# Nanobody variants against a RimI-like acetylase

The target is a bacterial ribosomal protein S18 acetylase RimI-like enzyme.

Target sequence: MIRPYKPADKEILLKIFNLNIPIFFDKNEIEDFEKYLDQNAQTYLTVEVDNTIVGGTGYYINEKDASGRITWIFFDPSYSGKGLGKQSVEHCLKILSKDKRVEKLIVITSQLTYKFFEKFYFNIHRIEKNYWGGGGGGGGGGGLDLYEMEMSNEEKSAADNHNSVPLINL

Starting nanobody, numbered sequentially along the chain: EVQLVESGGGLVQPGGSLRLSCAASGFTISSHAVLWVRQAPGKGLEWIGRILPGGRIYYNPSLKSLVTISRDNSKNTLYLQMNSLRAEDTATYYCAREFSYHMEGFYWGQGTTVTVSS

Modelled complex:
């Protein structure tokens, strides 16, 4: 089940976030996530399996570039293989595709997970190699690249009727 | 509270050099990407360079030969060295920290003014 975040979820979500360090997130990101939950969590979503919090995902709209963005997506690693990532991305895309301010969709991920997002028609737009500088000594463990990925508006605008004209052209 | 305070601006003659400082507080200078940006009177913002947490630096190609960015983690300070200054380099210079790669946005400093004039 995917439901709105509430402040009571914070402590469990931070614990689960920490389980994703250093493989999927850099250690410097945990303070940013906590600050986000305290200040900007209006569109954050808690993911539950059998009434157990197992992760979360967020979305937001950046009006300056007219983008809808999926952010802070993570799960308890022990719940892998249950389709939680797919369900979470599909949920966020459904919300963002209905918002008239959104002309493009963006997600920022890593060299480990970008192929997952390619299944949703995200394509690599830009790569920031070794963003935090970790892992330089062996190339493993801490050397996360940032993969900025963008979805074509054609995939977003597949539905018919009055919207047969591409929505990206407003 | 995240704060950025620029200093080192002032009046300089054409051909001169100047080093600007950006003192960070409320965060470690190497924890986030930080930029130098300038705004000439009556003009839009022009980015100068961007330093990543890992230390990699990207420069605006049109300014690369004129500027050098450095970071001193022990002083929690970012620097902009400018050389061979011209009248067109007259501007207010800002440093800005990205929120994170997850969310776009910046924390801005107040700016420091550089005037290049005879």
């Amino acid at each position: 089940m995917i439901r709105p975040y509430k402040p009571a979820d914070k402590e469990i979500l931070l614990k689960i976030f920490n389980l994703n360090i250093p493989i999927f997130f850099d250690k410097n990101e945990i303070e940013d996530f906590e600050k986000y939950l305290d200040q900007n969590a209006q569109t954050y979503l808690t993911v539950e399996v059998d009434n157990t919090i197992v992760g979360g995902t967020g979305y937001y709209i950046n009006e300056k570039d007219a983008s809808g963005r999926i952010t802070w997506i993570f799960f308890d690693p022990s719940y892998s293989g249950k389709g939680l990532g797919k369900q979470s991305v599909e949920h966020c895309l459904k919300i963002l595709s209905k918002d008239k301010r959104v002309e493009k969709l963006i997600v920022i991920t890593s060299q480990l997970t970008y192929k997952f997002f390619e299944k949703f028609y995200f394509n690599i737009h830009r790569i920031e190699k070794n963003y935090w500088g970790g892992g330089g000594g062996g190339g493993g463990g801490g050397g996360l690249d940032l993969y900025e990925m963008e979805m074509s508006n054609e995939e977003k605008s597949a539905a018919d009727n009055h919207n047969s004209v591409p929505l990206i052209n407003l | 509270e995240v704060q950025l305070v620029e200093s080192g601006g002032g009046l300089v003659q054409p051909g001169g050099s100047l080093r600007l400082s950006c003192a960070a507080s409320g965060f470690t200078i190497s924890s986030h990407a930080v930029l130098w940006v300038r705004q000439a009177p009556g003009k839009g913002l022009e980015w100068i360079g961007r330093i990543l947490p890992g230390g990699r630096i990207y420069y605006n190609p049109s300014l690369k030969s004129l500027v050098t960015i450095s970071r001193d983690n022990s002083k929690n300070t970012l620097y902009l060295q400018m050389n061979s200054l011209r009248a067109e380099d007259t501007a207010t210079y800002y440093c800005a920290r990205e929120f994170s790669y997850h969310m776009e946005g910046f924390y801005w400093g107040q700016g420091t003014t550089v005037t290049v004039s005879s």

All structures and binding effects described here are computational predictions, and none comes from an experiment.

## Design 1: M103F

The binder's M103, in CDR3, lies against target Y36 and Y60. With M103F, predicted binding goes up sharply. Phenylalanine keeps both tyrosines and reaches target N40, while binder F99 gains contact with target K35 and Y36, and binder S100 with target W72. A rigid ring probably fills this aromatic patch better than flexible methionine. This design becomes the incumbent, the best so far and the basis for the next change.

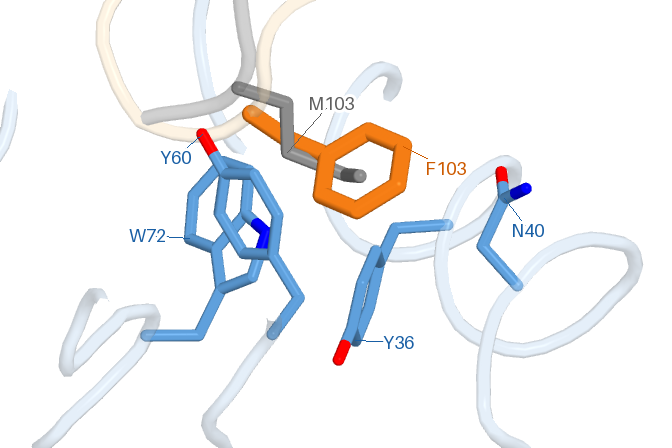
M103F, with the old side chain in gray, the new one in orange, and target Y36, N40, Y60 and W72 in blue. Throughout, dashed lines are the polar contacts of just the one model drawn; the text counts only contacts that most of the models share.

## Design 2: G54M+Y59M

In CDR2, G54 makes a backbone-to-backbone hydrogen bond with target Y131, while binder Y59 has no consistent partner. Compared with the incumbent, G54M+Y59M produces tighter predicted binding, and both changes are kept. M54 preserves the bond and adds side-chain contact with target E128 and Y131, whereas M59 only grazes target V165. Added buried surface may explain the gain, but this design cannot divide the credit.

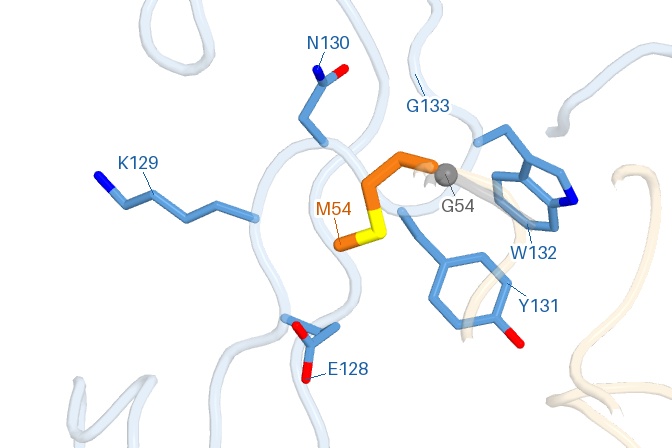
G54M beside the target segment from E128 to G133.

## Design 3: S100K+H102M

In CDR3, S100 touches target D32 and W72. Binder H102 rests against target F25, W72 and I108, and hydrogen-bonds to E29 and, through its own backbone, T71. The predicted effect of S100K+H102M on binding is unfavorable, so the incumbent stays.

The binder shifts: K100 forms a salt bridge with target D26, M102 moves to target Y36 and Y60, and binder H32 loses target D32. The new charge pair apparently cannot repay the lost hydrogen bonds.

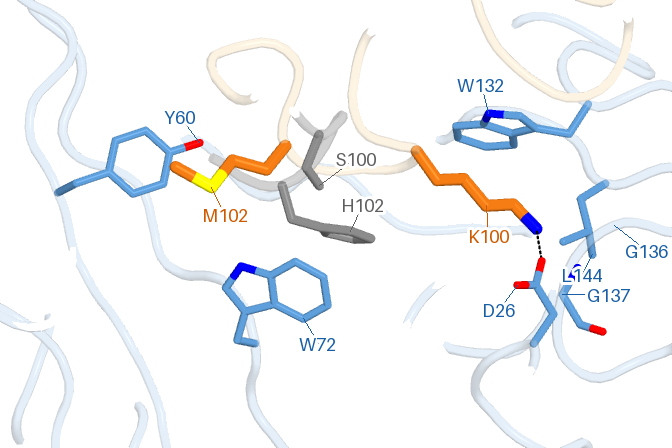
S100K+H102M with target residues including D26, Y60, W72 and W132.

## Design 4: M54G

Binder M54 contacts target E128 and Y131. The binder bearing M54G is predicted to hold the target less well than the incumbent. Glycine retains the backbone bond to Y131 but gives up the side-chain contacts. Because binder M59 is still present, this comparison isolates a contribution from M54, probably through the surface it covers. The methionine stays.

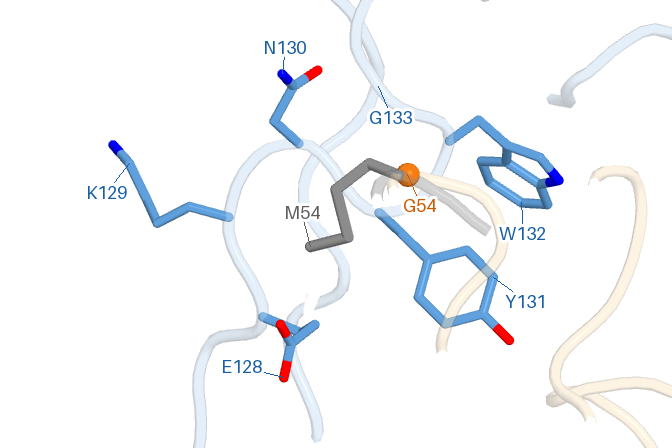
M54G near target E128, K129, N130 and Y131.

## Design 5: Y58W

In CDR2, Y58 hydrogen-bonds to target E128 and lies against both E128 and P166. With Y58W, predicted binding stays about level, and tyrosine is retained. Tryptophan keeps these interactions and extends to target N163, S164 and V165, while binder M54 loses touch with E128. A wider footprint need not mean a better interface.

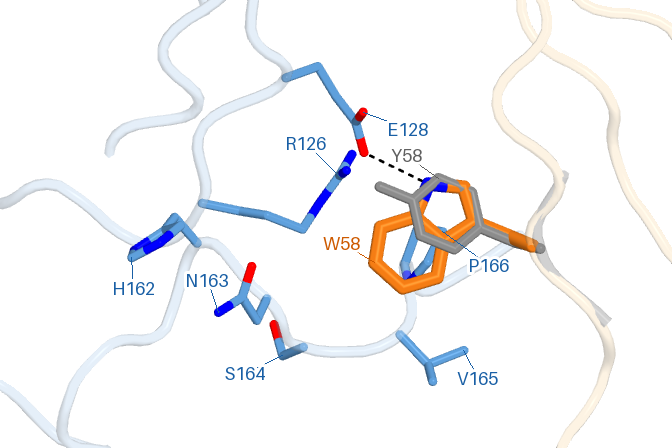
Y58W with target R126, E128 and the stretch from H162 to P166.

## Design 6: H102Y

Binder H102 sits among target F25, W72 and I108, hydrogen-bonded to E29 and T71. H102Y produces much looser predicted binding than the incumbent and is dropped. The binder has no reliable placement, so its new contacts cannot be read. The compact, polar imidazole may suit this partly hydrophobic site better than a longer phenol.

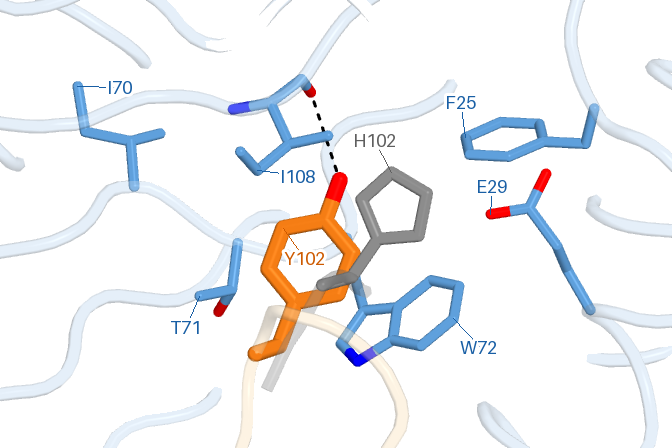
H102Y amid target F25, E29, T71, W72 and I108.

## Design 7: F103W

Binder F103 meets target Y36, N40 and Y60. The computed verdict on F103W is unfavorable, and phenylalanine remains. Tryptophan touches the same residues, so the contacts alone do not explain the loss. Its larger ring system may fit the patch less comfortably.

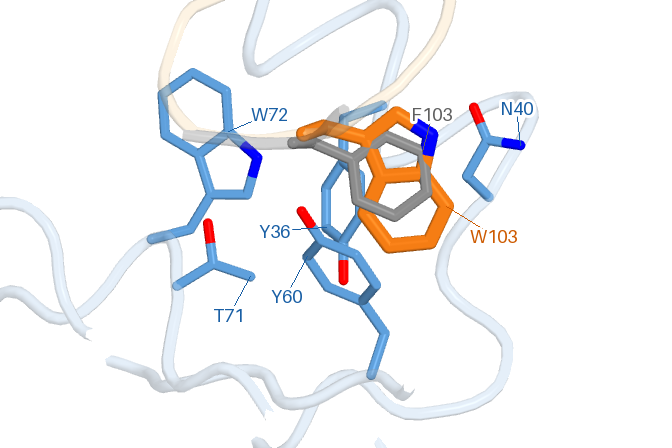
F103W beside target Y36, N40 and Y60.

## Design 8: Y101P+H102Y

In CDR3, Y101 touches target I108, Y131 and L146 and hydrogen-bonds to R126. Its neighbor H102 occupies the site by target E29 and W72. The binder bearing Y101P+H102Y is predicted to stick far worse than the incumbent and is set aside. No dependable bound arrangement emerges. H102Y alone is already very damaging, so this result says little about proline.

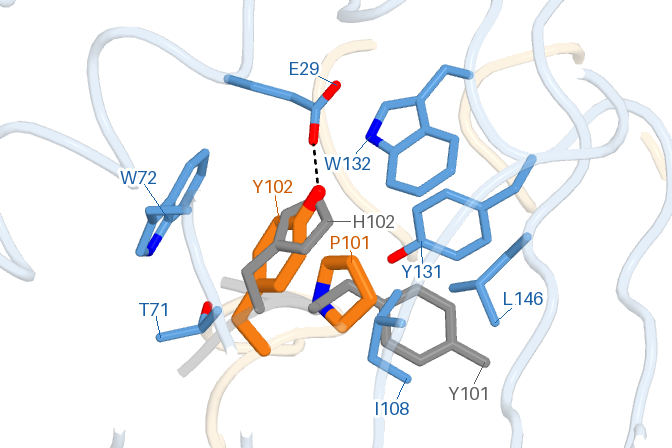
Y101P+H102Y with target E29, W72, I108, Y131 and L146.

## Design 9: Y101R+F106G

Binder Y101 lies against target I108, Y131 and L146, and F106, later in CDR3, touches target L170. With Y101R+F106G, predicted binding falls steeply, and neither change is kept.

In a shifted pose, R101 forms a salt bridge with target E29 and contacts F25, W72 and W132, while binder G106 scarcely reaches target I168. Putting a charge at a largely hydrophobic position could be responsible, as could removing the ring at 106.

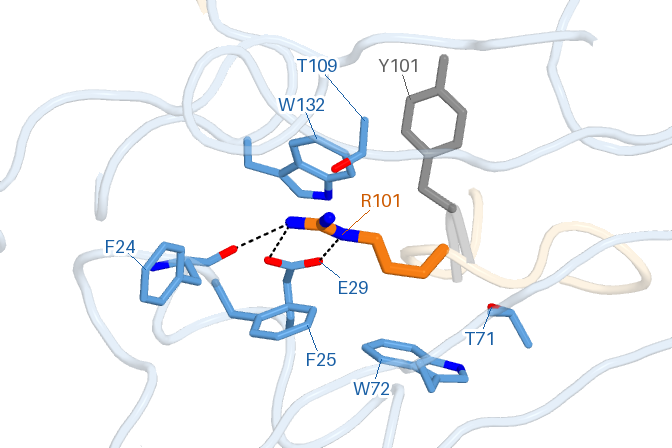
Y101R with target F24, F25, E29, T71, W72 and W132.

## Design 10: Y58F+S100Y

Binder Y58 hydrogen-bonds to target E128, and binder S100 sits against target D32 and W72. The prediction for Y58F+S100Y is strongly unfavorable, leaving the incumbent in place. There is no trustworthy pose to interpret. Phenylalanine lacks the hydrogen-bonding hydroxyl, and tyrosine may crowd the serine's space, but the two effects cannot be separated.

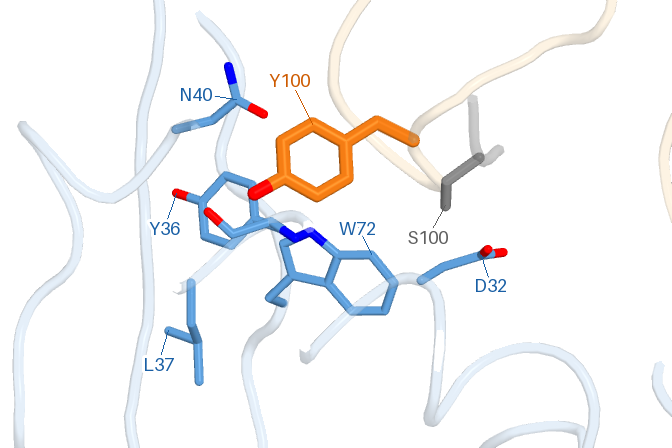
S100Y laid onto the earlier design's pose, with target D32, Y36, L37, N40 and W72.

## Design 11: L35Y

In CDR1, L35 touches I168 near the target's C terminus. The binder bearing L35Y is expected to bind far less well than the incumbent, so leucine stays. The modelled complex is too uncertain to show new contacts. One possibility is that the bulkier, more polar ring cannot fit where leucine does.

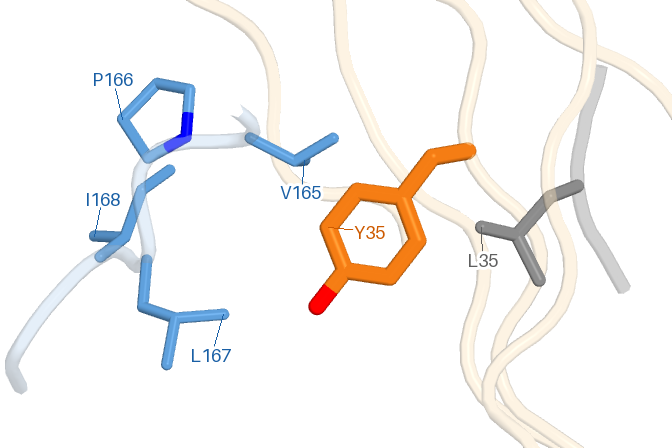
L35Y beside target V165, P166, L167 and I168.

## Design 12: Y101P

Binder Y101 contacts target I108, Y131 and L146 and hydrogen-bonds to R126. With Y101P alone, predicted binding goes up, making this the incumbent.

Proline nestles against target Y131, W132 and L146. The bond to R126 disappears, as do some contacts elsewhere with target I168 and L170. Proline may compensate by stiffening CDR3 while offering a compact nonpolar surface. In design 8, H102Y evidently masks this benefit.

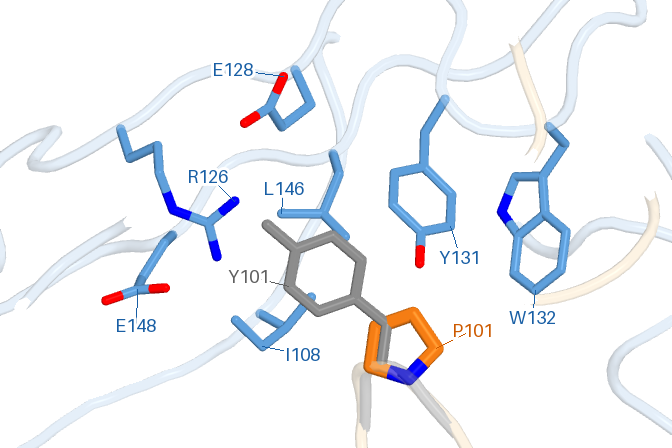
Y101P among target I108, R126, Y131, W132 and L146.

## Design 13: Y58N+H102Y

Binder Y58 and H102 hydrogen-bond to target E128 and E29, respectively. Against the new incumbent, Y58N+H102Y produces much weaker predicted binding and is discarded. The binder finds no well-defined position. This agrees with the earlier cost of H102Y and leaves the effect of the shorter asparagine unresolved.

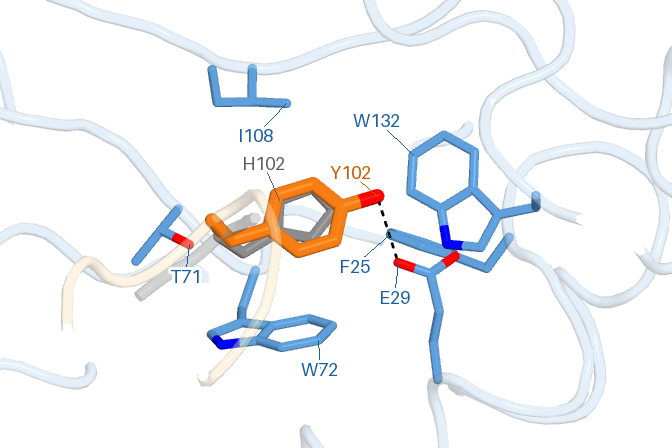
H102Y with target F25, E29, T71, W72, I108 and W132.

## Design 14: E104P

In CDR3, E104 hydrogen-bonds to target N62 and, through its backbone, to target Y60. The predicted effect of E104P is roughly neutral, and glutamate is retained. Proline trades these bonds for packing against Y60, while binder M54 leaves target Y131 for G133. The bonds may contribute little, or the new packing may offset their loss.

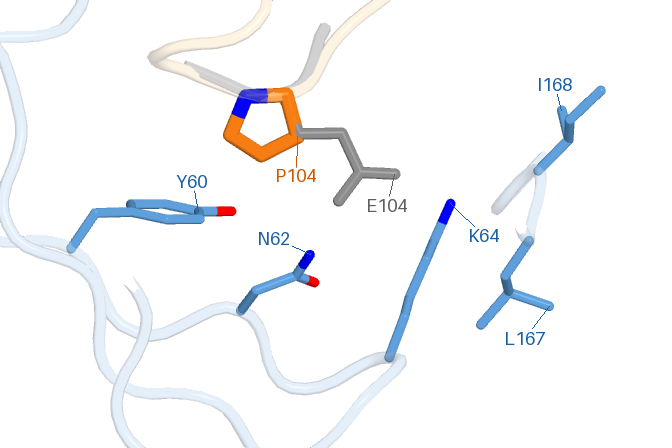
E104P near target Y60, N62 and K64.

## Design 15: S100I

Binder S100 lies against target D32 and W72. The binder bearing S100I is predicted to hold the target far more weakly than the incumbent and is not kept. No credible docking emerges to explain why. Branched, nonpolar isoleucine may be too bulky beside the aspartate, a reading consistent with the paired designs that put lysine or tyrosine here.

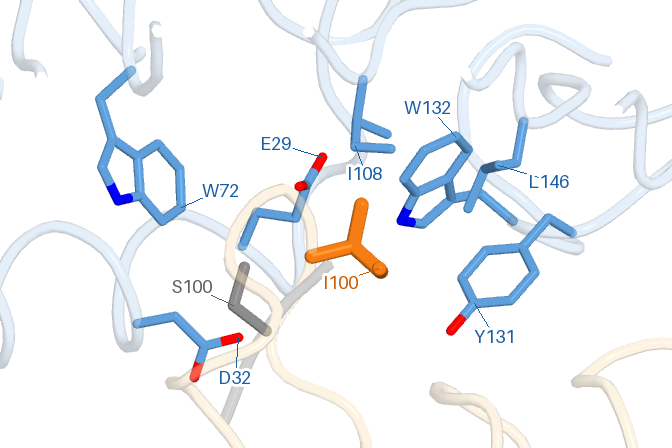
S100I with target residues including E29, D32 and W72.

## Design 16: H32K

In CDR1, H32 touches and hydrogen-bonds to target D32. With H32K, predicted binding is essentially unchanged, so histidine stays. Lysine forms a salt bridge with D32 and a hydrogen bond to the backbone of target N28. The cost of desolvating and ordering a flexible, charged side chain may cancel these gains.

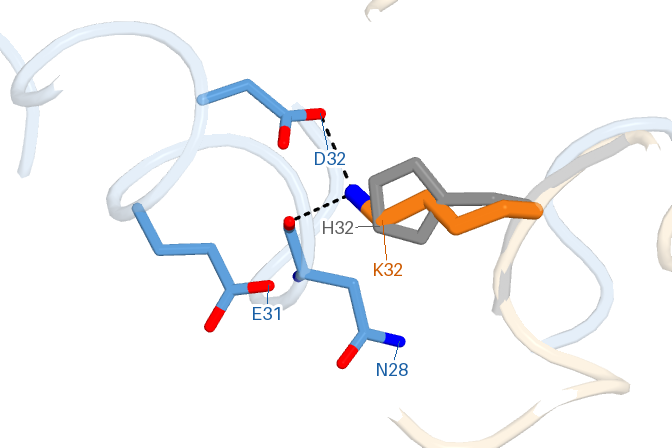
H32K beside target N28, E31 and D32.

## Design 17: H102Y+E104P

Binder H102 hydrogen-bonds to target E29 and T71, and binder E104 to target Y60 and N62. H102Y+E104P produces looser predicted binding than the incumbent, which stands.

Here tyrosine does find a place, bonding to target E29 and touching W72, I108 and L146, although the backbone bond to T71 is gone. Binder P104 rests on target Y60. The loss is milder than in the other H102Y designs, perhaps because this proline helps the loop accommodate the larger ring.

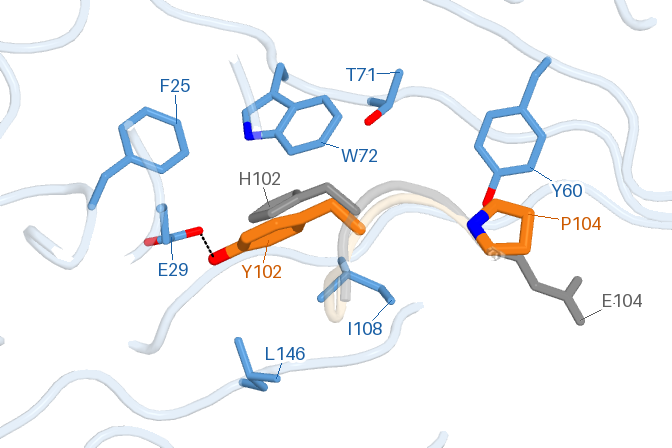
H102Y+E104P with target E29, Y60, T71, W72, I108 and L146.

## Design 18: H32Y+L35S

In the incumbent, H32 hydrogen-bonds to target D32 and L35 contacts target P166. The computed effect of H32Y+L35S is unfavorable, and the pair is rejected. Y32 keeps the bond, but S35 only brushes P166, and binder R97 loses its salt bridge with target D32. Reduced hydrophobic contact or the missing charge pair could account for the decline, and neither change is isolated.

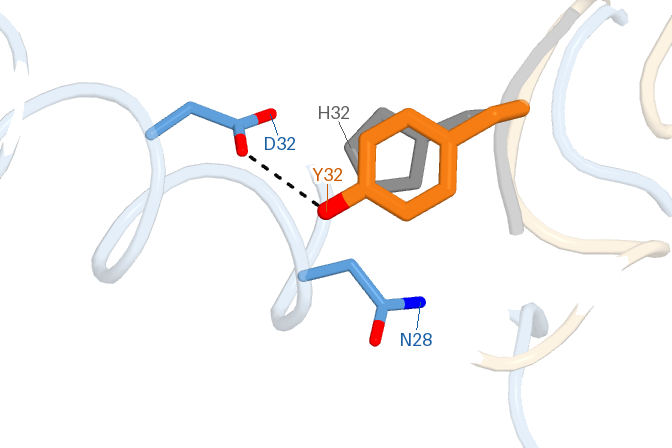
H32Y beside target N28 and D32.

## The best design

Design 12 is the best overall. It carries G54M+Y59M+Y101P+M103F, has a confidently modelled interface, and is predicted to bind far better than the starting nanobody.

Final sequence: EVQLVESGGGLVQPGGSLRLSCAASGFTISSHAVLWVRQAPGKGLEWIGRILPMGRIYMNPSLKSLVTISRDNSKNTLYLQMNSLRAEDTATYYCAREFSPHFEGFYWGQGTTVTVSS

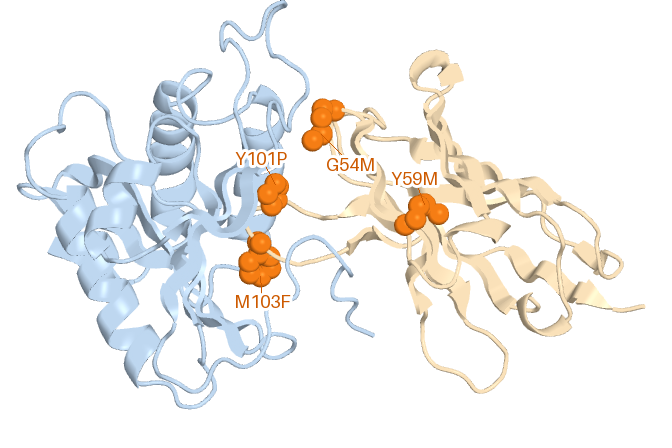
The final complex, with the target in pale blue, the binder in pale orange, and side chains that differ from the start as orange spheres.

## What this target wants from a binder

The predictions favor a closely fitted CDR3. They prefer a small serine at 100 beside target D32 and W72, and proline at 101 against target Y131, W132 and L146. Histidine at 102 combines hydrogen bonds to target E29 and T71 with contact to W72 and I108. At 103, phenylalanine suits target Y36, N40 and Y60 better than methionine or tryptophan does.

In CDR2, the predictions favor methionine over glycine at 54, along the target's Y131 loop, while M59 has no separately demonstrated benefit. Other binder positions allow a choice: tyrosine or tryptophan at 58 to bond with target E128, histidine or lysine at 32 to meet target D32, and glutamate or proline at 104 beside target Y60.

The predictions argue against bulk at binder position 100, and against tyrosine in place of H102 or L35. Designs with a positive charge at 100 or 101 shift the pose and fare worse, although each also carries a second change. On this surface, side-chain fit appears to matter more than extra size or an added salt bridge.